Scientist: What is the target, and what do we start from?

Colleague: It is the HTH LytTR-type domain-containing protein from Jiulongibacter sediminis; LytTR domains are known for binding DNA. The binder is a nanobody. Every structure here is modelled, and wherever we say an edit helps or hurts binding, that is a computer's prediction, not a measurement.

Scientist: These are the two sequences, numbered straight along each chain.
Target: MSNGNSINCKMQTNMKTSIHVGGRMAFNPTEIAWLEADINYTRIHLISGRKTVVATTLGVLEERFKAYGFVRPNRKAVVNKQFILKTEEKSLLLKDQTQLTISRRREVVL
Starting nanobody: QVQLQESGGGLVQAGGSLTLSCAVSGLTPNIAAVGWFRQAPGKEREFVAAISWNGGSTYYTDSVKGRFTISRDNAKNTVFLQMNSLKPEDTAVYYCAATDIFIESRRGRAEFYDYWGQGTQVTVSS

The two are predicted to dock like this:
Amino acid sequence: MSNGNSINCKMQTNMKTSIHVGGRMAFNPTEIAWLEADINYTRIHLISGRKTVVATTLGVLEERFKAYGFVRPNRKAVVNKQFILKTEEKSLLLKDQTQLTISRRREVVL
Amino acid sequence: QVQLQESGGGLVQAGGSLTLSCAVSGLTPNIAAVGWFRQAPGKEREFVAAISWNGGSTYYTDSVKGRFTISRDNAKNTVFLQMNSLKPEDTAVYYCAATDIFIESRRGRAEFYDYWGQGTQVTVSS
């Protein structure tokens, strides 16, 4: 009885999980630093510093990565929490020195 | 929602000084950086200076470095551009702009700024 329950609670972060992002590409969530909305595309910023673009919308990708420790601080960005260097009251500093606002999305939505 | 309003432009003799102000307002003004851009008649809009909101890092285009200083009021949401040793080629409409995402390598690219003021004219006579 107890042998299965504790194992089932562990969040998956292993190297074997790949999430499709479009353009016949898939990435392990640990490879992705953050996702940026462009007008017609989503720009994927990899931990390596490489960047690529896909036609899949930021909102769709947000949902796909939700379970893997990604958060959406504002309308234009979805961020791997592991790539956050510092959290301020209204902003995030990322490990590549990118600064992002934290929107009051809950106040607007509510 | 963020609104920007420039002030402080005018006519000044070469060698003179002006201070431009950019008041940042709105229901919940939350921005990552402010930049100044300028546009002379018949020319493309060009980057002048930027300041990040947290940490206060400053950036300048080469032609104004050492003459212009960008700064931020600690108590107010106001950004200043102090312009010294003005030259006729500094004549332009000056715009302040703000962005929700600041990436240093994009500091001078106007398309990455989300909010724009109406502009203030600076004219430097010889």
């Amino acid at each position: 009885m107890s042998n299965g329950n504790s194992i089932n609670c562990k969040m998956q972060t292993n190297m074997k999980t790949s999430i499709h992002v479009g353009g016949r590409m898939a990435f392990n969530p640990t490879e992705i630093a953050w996702l940026e909305a462009d007008i017609n595309y989503t720009r994927i910023h990899l931990i390596s510093g490489r960047k690529t673009v896909v036609a899949t919308t930021l909102g769709v990708l947000e949902e796909r990565f939700k379970a893997y420790g990604f958060v959406r601080p504002n309308r234009k960005a979805v961020v791997n929490k592991q790539f956050i260097l510092k959290t301020e009251e209204k902003s995030l500093l990322l490990k590549d020195q990118t600064q992002l606002t934290i929107s009051r999305r809950r106040e607007v939505v509510l | 929602q963020v609104q920007l309003q420039e002030s402080g432009g005018g006519l000044v003799q070469a060698g003179g000084s002006l201070t431009l102000s950019c008041a940042v307002s709105g229901l919940t003004p939350n921005i990552a950086a402010v930049g100044w851009f300028r546009q002379a008649p018949g020319k493309e809009r060009e980057f002048v200076a930027a300041i990040s909101w947290n940490g206060g890092s400053t950036y300048y285009t080469d032609s104004v470095k050492g003459r212009f200083t960008i700064s931020r009021d600690n108590a107010k949401n106001t950004v200043f551009l102090q312009m010294n040793s003005l030259k006729p080629e500094d004549t332009a409409v000056y715009y302040c702009a703000a962005t929700d995402i600041f990436i240093e390598s994009r500091r001078g690219r106007a398309e990455f700024y989300d909010y724009w003021g109406q502009g203030t004219q600076v004219t430097v006579s010889s």

Scientist: What does the site look like?

Colleague: It is mostly strand, with loops at its edge. Target Trp34, Leu92, Leu93 and Leu100 are greasy, Glu36 and Glu88 are acidic, and Arg43, Lys51, Lys76, Lys86, Lys90 and Arg104 are basic. The nanobody's CDR3 backbone pairs with the target strand at Gln99 and Thr101, while CDR1 and CDR2 sit alongside.

Scientist: Round one pairs p.Asp100His with p.Phe112Ile, both in CDR3. Binder Asp100 bonds backbone to backbone with target Thr101, and Phe112 lightly touches target Glu36. What happens?

Colleague: The double edit scores far below the parent, which stays. The model finds no reliable placement for it, so there are no new contacts to read. Losing the acid near basic Lys76 may matter, but the pair can't be separated.

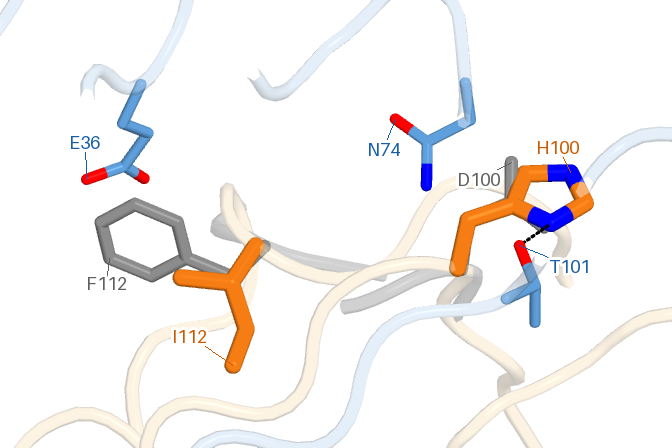
p.Asp100His and p.Phe112Ile near target Glu36, Asn74 and Thr101, with the old side chains gray, the new ones orange and the target blue. The close-ups each come from a single predicted structure, whose polar contacts are dashed; a bond that most other predictions lack is treated as absent in the text.

Scientist: Round two joins p.Ala32Leu in CDR1 to p.Asn54Ser in CDR2. Ala32 rests against target Gln99; Asn54 hydrogen-bonds to target Ser91, and its backbone bonds to Gln99.

Colleague: This one also ranks far lower, and the parent holds. Again the modelled pose is unreliable. Leucine may be too bulky where alanine fits, or serine too short, but this round can't say which.

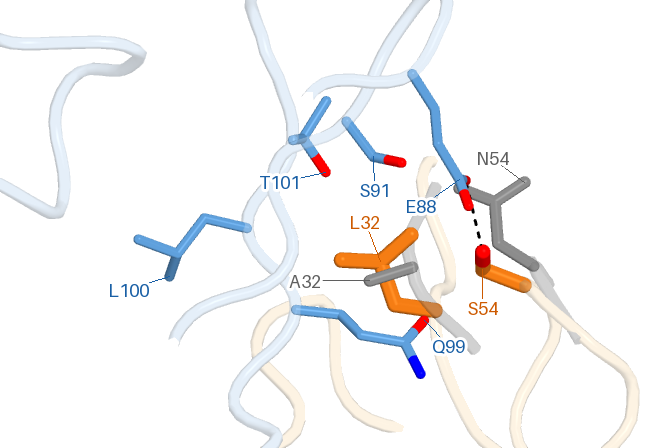
p.Ala32Leu and p.Asn54Ser beside target Glu88, Ser91, Gln99, Leu100 and Thr101.

Scientist: Round three stays in CDR3, with p.Phe102Thr and p.Arg106Tyr. Phe102 pairs through its backbone with target Gln99. Arg106 forms a salt bridge with target Glu36, though target Arg43, also positive, is close.

Colleague: Far below the parent, which is kept, and without a dependable pose. Tyrosine can't replace the salt bridge to Glu36, which may be part of the cost; the share due to Thr102 is unknown.

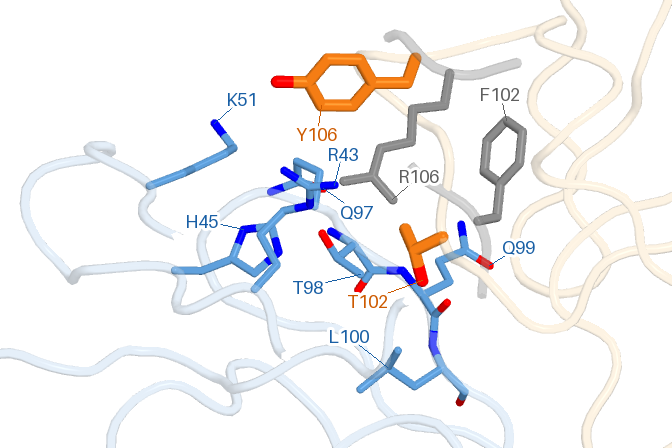
p.Phe102Thr and p.Arg106Tyr, laid onto the earlier design's pose, with target Arg43, His45, Lys51, Gln97, Thr98, Gln99 and Leu100.

Scientist: Round four combines p.Thr28Asp in CDR1 with p.Ile103Arg in CDR3. Thr28 lies against target Arg104, and Ile103 against target Trp34 and Thr98.

Colleague: It scores above the parent and becomes the new one. Asp28's side chain now hydrogen-bonds to the backbone of Arg104. Arg103 forms a salt bridge with target Asp96 and a hydrogen bond to Thr98, despite having target Lys51 nearby. Added polar and charged contacts probably help, but the two edits share the credit.

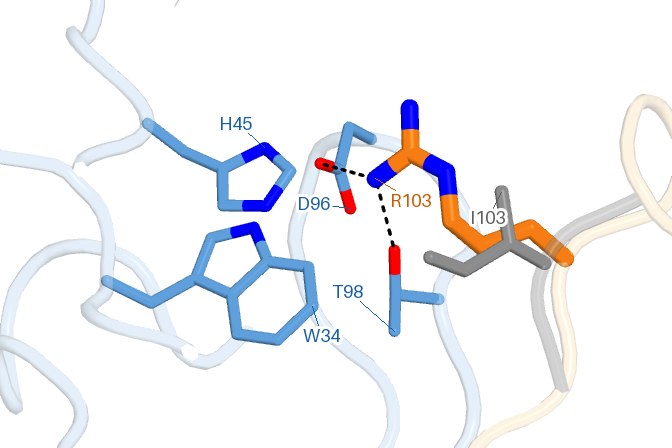
p.Ile103Arg with target Trp34, His45, Asp96 and Thr98.

Scientist: Round five works on the new parent's CDR1: p.Asp28Tyr with p.Asn30Asp. Asp28 makes the Arg104 contacts you just described. Asn30 rests on target Lys90 and Thr101, and its side chain bonds to the backbone of Ile102.

Colleague: The result ranks far lower, so the parent stands. No trustworthy pose emerges. One plausible factor is the loss of a negative charge beside Arg104, though Asp30 could equally be at fault.

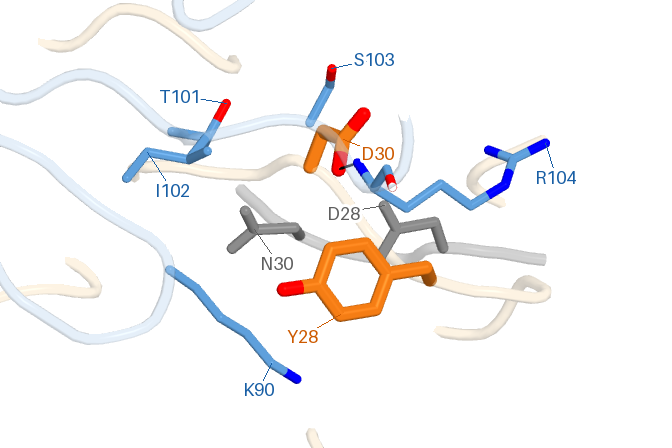
p.Asp28Tyr and p.Asn30Asp near target Lys90, Thr101, Ile102, Ser103 and Arg104.

Scientist: Round six is a single edit, p.Asn54Ser. In this parent, Asn54 hydrogen-bonds to target Glu88 and Ser91.

Colleague: Alone, it still scores far below the parent, which remains, and the pose is again unreliable. Serine is polar too, so its shorter reach is the likelier problem. That makes Ser54 a credible contributor to round two's fall, without clearing Leu32.

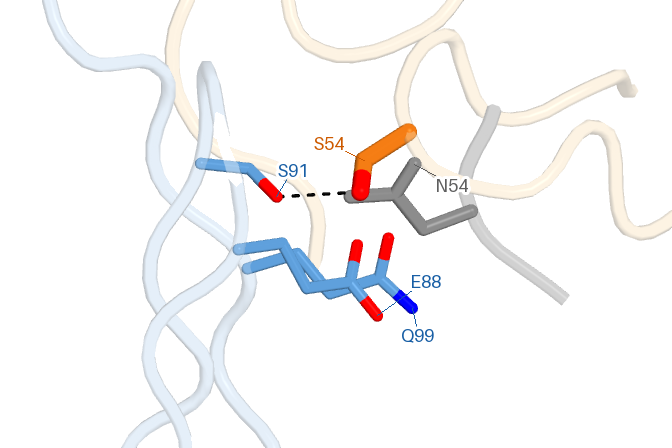
p.Asn54Ser with target Glu88, Ser91 and Gln99.

Scientist: Round seven takes p.Asn30Gly and p.Asp114Ser. Asn30 has the contacts given in round five, and Asp114 in CDR3 holds a salt bridge with target Lys76.

Colleague: That ranks lower, and the parent is unchanged. Gly30 keeps only a faint touch on Thr101, and Ser114 has a hydrogen bond to Lys76 instead of a salt bridge. Asp28 and Asp100 pick up salt bridges, to Arg104 and Lys76, yet the total still drops. Glycine's missing side chain and serine's missing charge both fit.

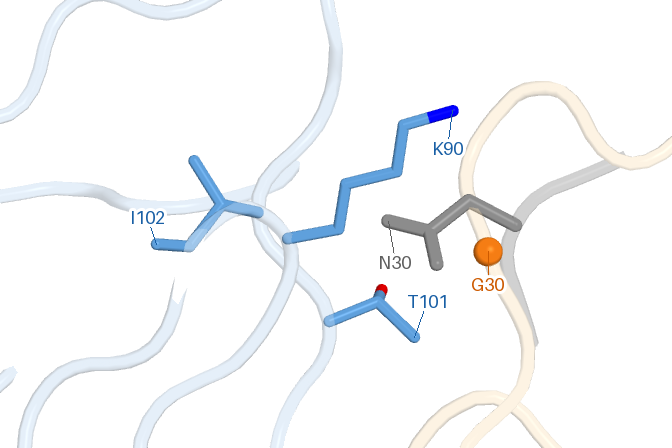
p.Asn30Gly beside target Lys90, Thr101 and Ile102.

Scientist: Round eight brings p.Asn54Asp and p.Asp100Tyr. Asn54 bonds to Glu88 and Ser91; Asp100 has a salt bridge with target Arg75 as well as its backbone pairing to Thr101.

Colleague: Below the parent once more, so nothing carries forward. Asp54 only grazes Ser91 and Gln99, perhaps because its charge is repelled by Glu88. Tyr100 lies against Arg75 and Lys76 and keeps the backbone pairing, but gives up the salt bridge.

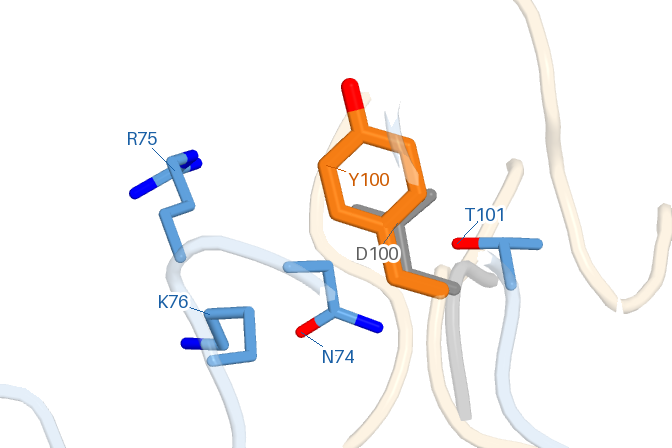
p.Asp100Tyr with target Asn74, Arg75, Lys76 and Thr101.

Scientist: Round nine sets p.Asn54Met beside p.Ile101Leu. Asn54 is as before, and Ile101 in CDR3 nestles among target Trp34, Glu36, Lys76 and Leu100.

Colleague: It scores far above the parent and replaces it. Met54 spreads over Lys86, Glu88, Ser91, Leu92, Leu93 and Gln99, and its backbone bonds to Gln99. Leu101 keeps its predecessor's neighbours and adds Thr98. The gain probably comes from wider nonpolar contact, most visibly at Met54, though no variant separates the two.

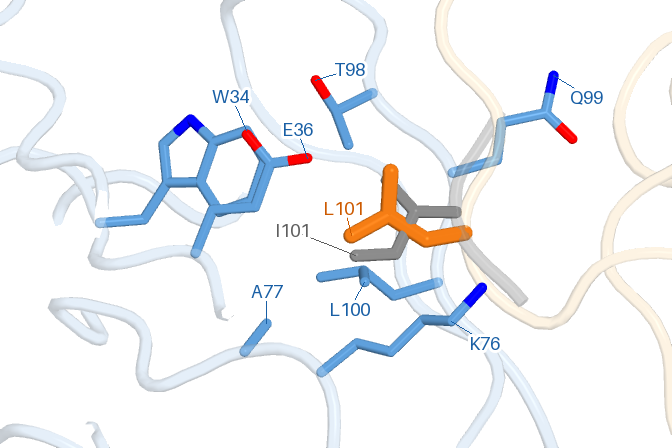
p.Ile101Leu with target Trp34, Glu36, Lys76, Ala77, Thr98, Gln99 and Leu100.

Scientist: Round ten swaps two acids: p.Asp28Lys and p.Asp114Gln. Asp28 now has a salt bridge with target Lys90, and Asp114 one with Lys76.

Colleague: The pair ranks lower; the parent stays. Lys28 sits against Arg104, positive beside positive, and Gln114 hardly meets Lys76. Both salt bridges are gone, which suits a site edged with basic residues.

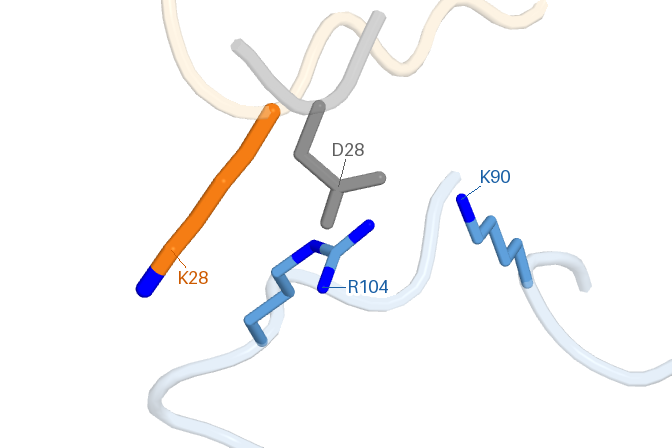
p.Asp28Lys near target Lys90 and Arg104.

Scientist: Round eleven has p.Arg103Tyr and p.Arg106Ser. Arg103 lies along target Trp34, His45 and Thr98 with a salt bridge to Glu36, but close to Arg43 and Lys51. Arg106 is merely near Arg43, like charge to like.

Colleague: It scores level with the parent, so the parent is kept. Tyr103 holds the same neighbours and hydrogen-bonds to Glu36, while Ser106 has no lasting contact. An aromatic ring that can hydrogen-bond seems a fair stand-in for arginine here.

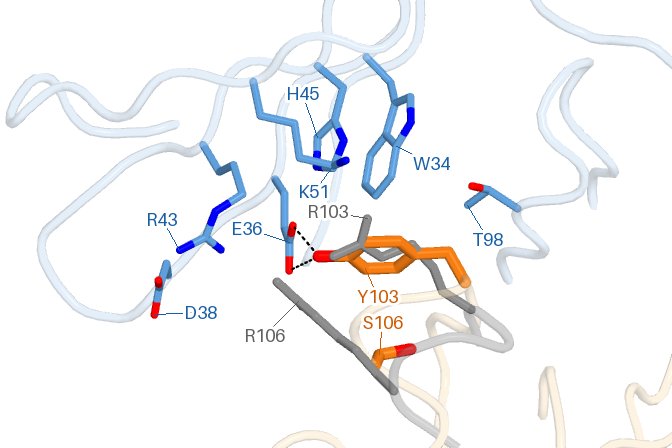
p.Arg103Tyr and p.Arg106Ser around target Trp34, Glu36, Asp38, Arg43, His45, Lys51 and Thr98.

Scientist: Round twelve is p.Asp28Ile with p.Asp100Asn. Asp28 has its Lys90 salt bridge; Asp100 bonds through its backbone to target Asn74 and Thr101.

Colleague: Far below, and not carried forward. Asn100 keeps those backbone bonds and adds a hydrogen bond to Lys76, but Ile28 finds no stable partner, and neighbouring Asn30 loses its hold on Lys90 and Thr101. Losing the charge at 28 is the likelier cause, though not a proven one.

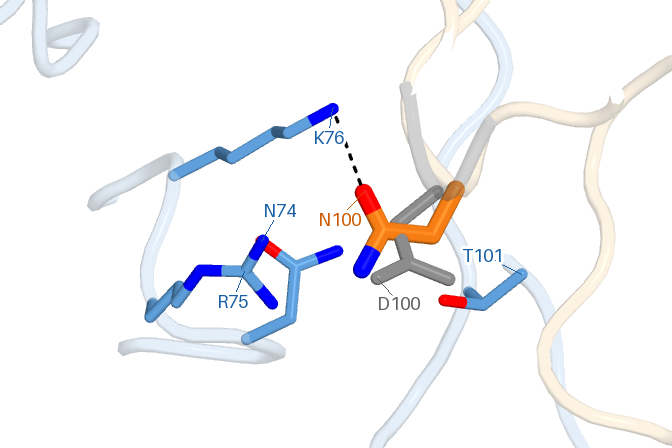
p.Asp100Asn with target Asn74, Arg75, Lys76 and Thr101.

Scientist: Round thirteen is small: p.Ile31Val alone, in CDR1. Ile31 only brushes target Thr101.

Colleague: It ranks higher than the parent and takes its place. Val31 brushes Thr101 just as lightly. Nearby, Asp28 trades its Lys90 salt bridge for a side-chain bond to the Arg104 backbone, and Asp100 gains a bond to Thr101, but Asn30 loses one to Ile102. The contacts don't really explain the gain.

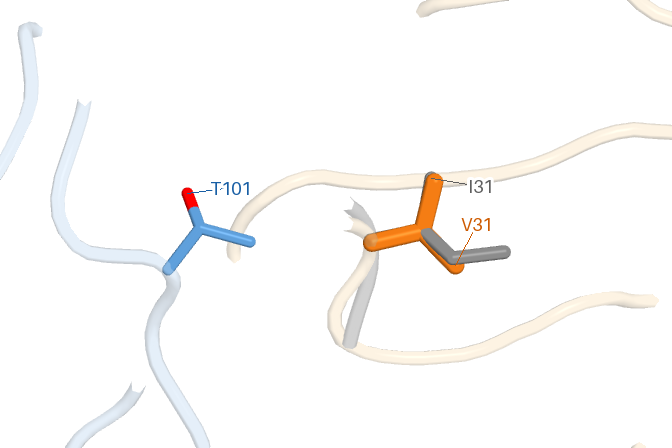
p.Ile31Val beside target Thr101.

Scientist: Round fourteen is p.Leu101Asp, again alone. Leu101 sits among Trp34, Glu36, Lys76, Thr98 and Leu100.

Colleague: It falls far below the parent, which stays, and no reliable pose results. A charged side chain probably suits poorly a spot shared with Trp34, Leu100 and the like-charged Glu36.

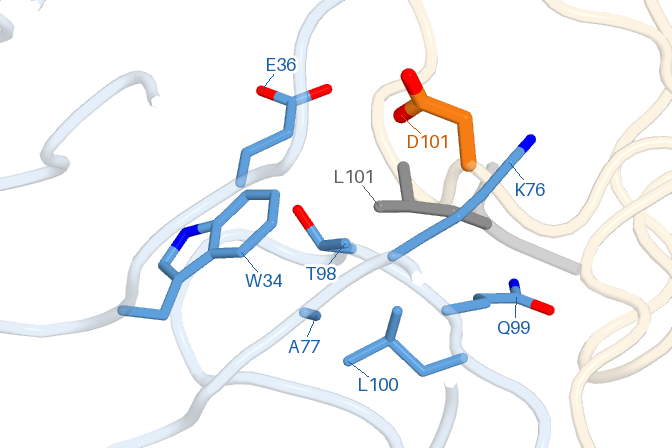
p.Leu101Asp, laid onto the earlier design's pose, with target Trp34, Glu36, Lys76, Ala77, Thr98, Gln99 and Leu100.

Scientist: Round fifteen puts p.Ala32Leu with p.Leu101Ala. Ala32 still rests on Gln99, and Leu101 is as you describe.

Colleague: Also far lower, with the pose lost and the parent retained. Alanine is nonpolar but small, so it likely gives up much of leucine's contact. Leu32 may add to the harm.

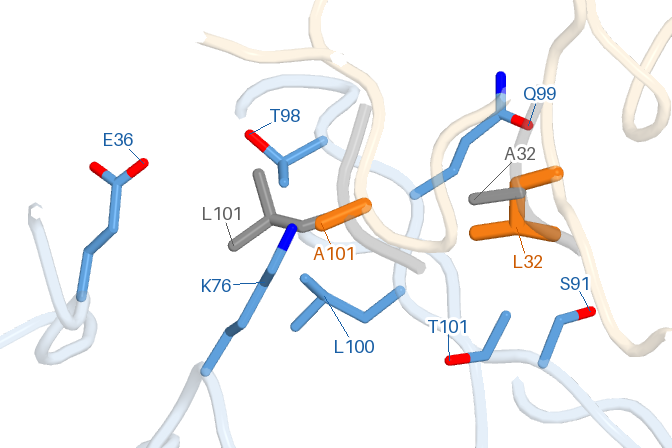
p.Ala32Leu and p.Leu101Ala near target Glu36, Lys76, Ser91, Thr98, Gln99, Leu100 and Thr101.

Scientist: Round sixteen joins p.Asn30Ser to p.Asp100Val. Asn30 bonds to the Lys90 backbone and rests on Lys90 and Thr101; Asp100 bonds to Asn74 and Thr101.

Colleague: No real difference: it scores on a par with the parent, which stands. Ser30 keeps Thr101 but not Lys90. Val100 keeps the backbone bonds and leans on Lys76 and Thr101, so that backbone pairing may matter more than the acid.

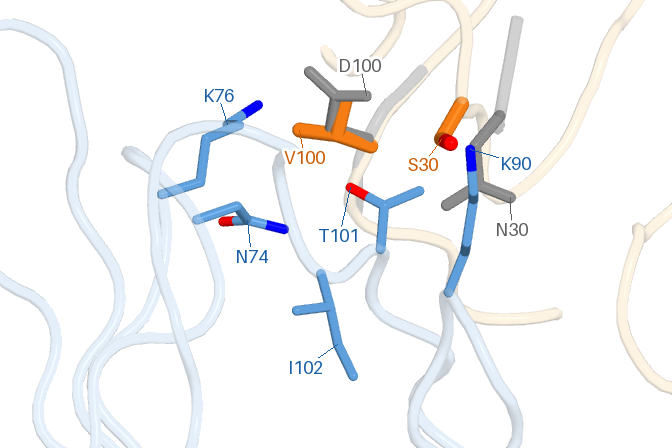
p.Asn30Ser and p.Asp100Val with target Asn74, Lys76, Lys90, Thr101 and Ile102.

Scientist: So which design finishes on top?

Colleague: The parent from round thirteen, carrying p.Thr28Asp, p.Ile31Val, p.Asn54Met, p.Ile101Leu and p.Ile103Arg. It ranks far higher than the start, with a confidently modelled interface.
Best design: QVQLQESGGGLVQAGGSLTLSCAVSGLDPNVAAVGWFRQAPGKEREFVAAISWMGGSTYYTDSVKGRFTISRDNAKNTVFLQMNSLKPEDTAVYYCAATDLFRESRRGRAEFYDYWGQGTQVTVSS

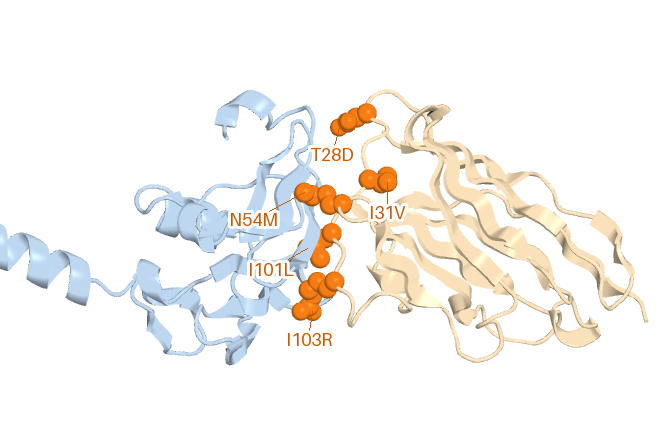
The whole final complex, target pale blue and nanobody pale orange, with the side chains that differ from the start as orange spheres.

Scientist: What does this target want from a binder?

Colleague: The predictions favor a large nonpolar side chain at 101, set among Trp34, Lys76 and Leu100. Aspartate alone fails badly there, and alanine does too in a pair. At 54 they favor reach: methionine arrives with a large gain, shared with Leu101, while serine alone falls far.

Scientist: And the charges?

Colleague: Acids suit the basic rim. Asp28 faces Lys90 and Arg104, and Asp114 faces Lys76; every replacement tried for either ranks lower, though always in pairs. Near Glu36, position 103 accepts arginine or tyrosine. Arg106 looks dispensable, since serine there, alongside Tyr103, costs nothing.

Scientist: What about the rest of the interface?

Colleague: The backbone pairing at 100 and 102 with Thr101 and Gln99 looks worth preserving; the side chain at 100 seems freer, as valine holds level. At 30, asparagine or serine looks acceptable, while glycine and aspartate appear only in pairs that lose. Ala32 is best left small, because leucine sits in two pairs that fall far. Val31 is favored over isoleucine, for reasons the contacts don't show.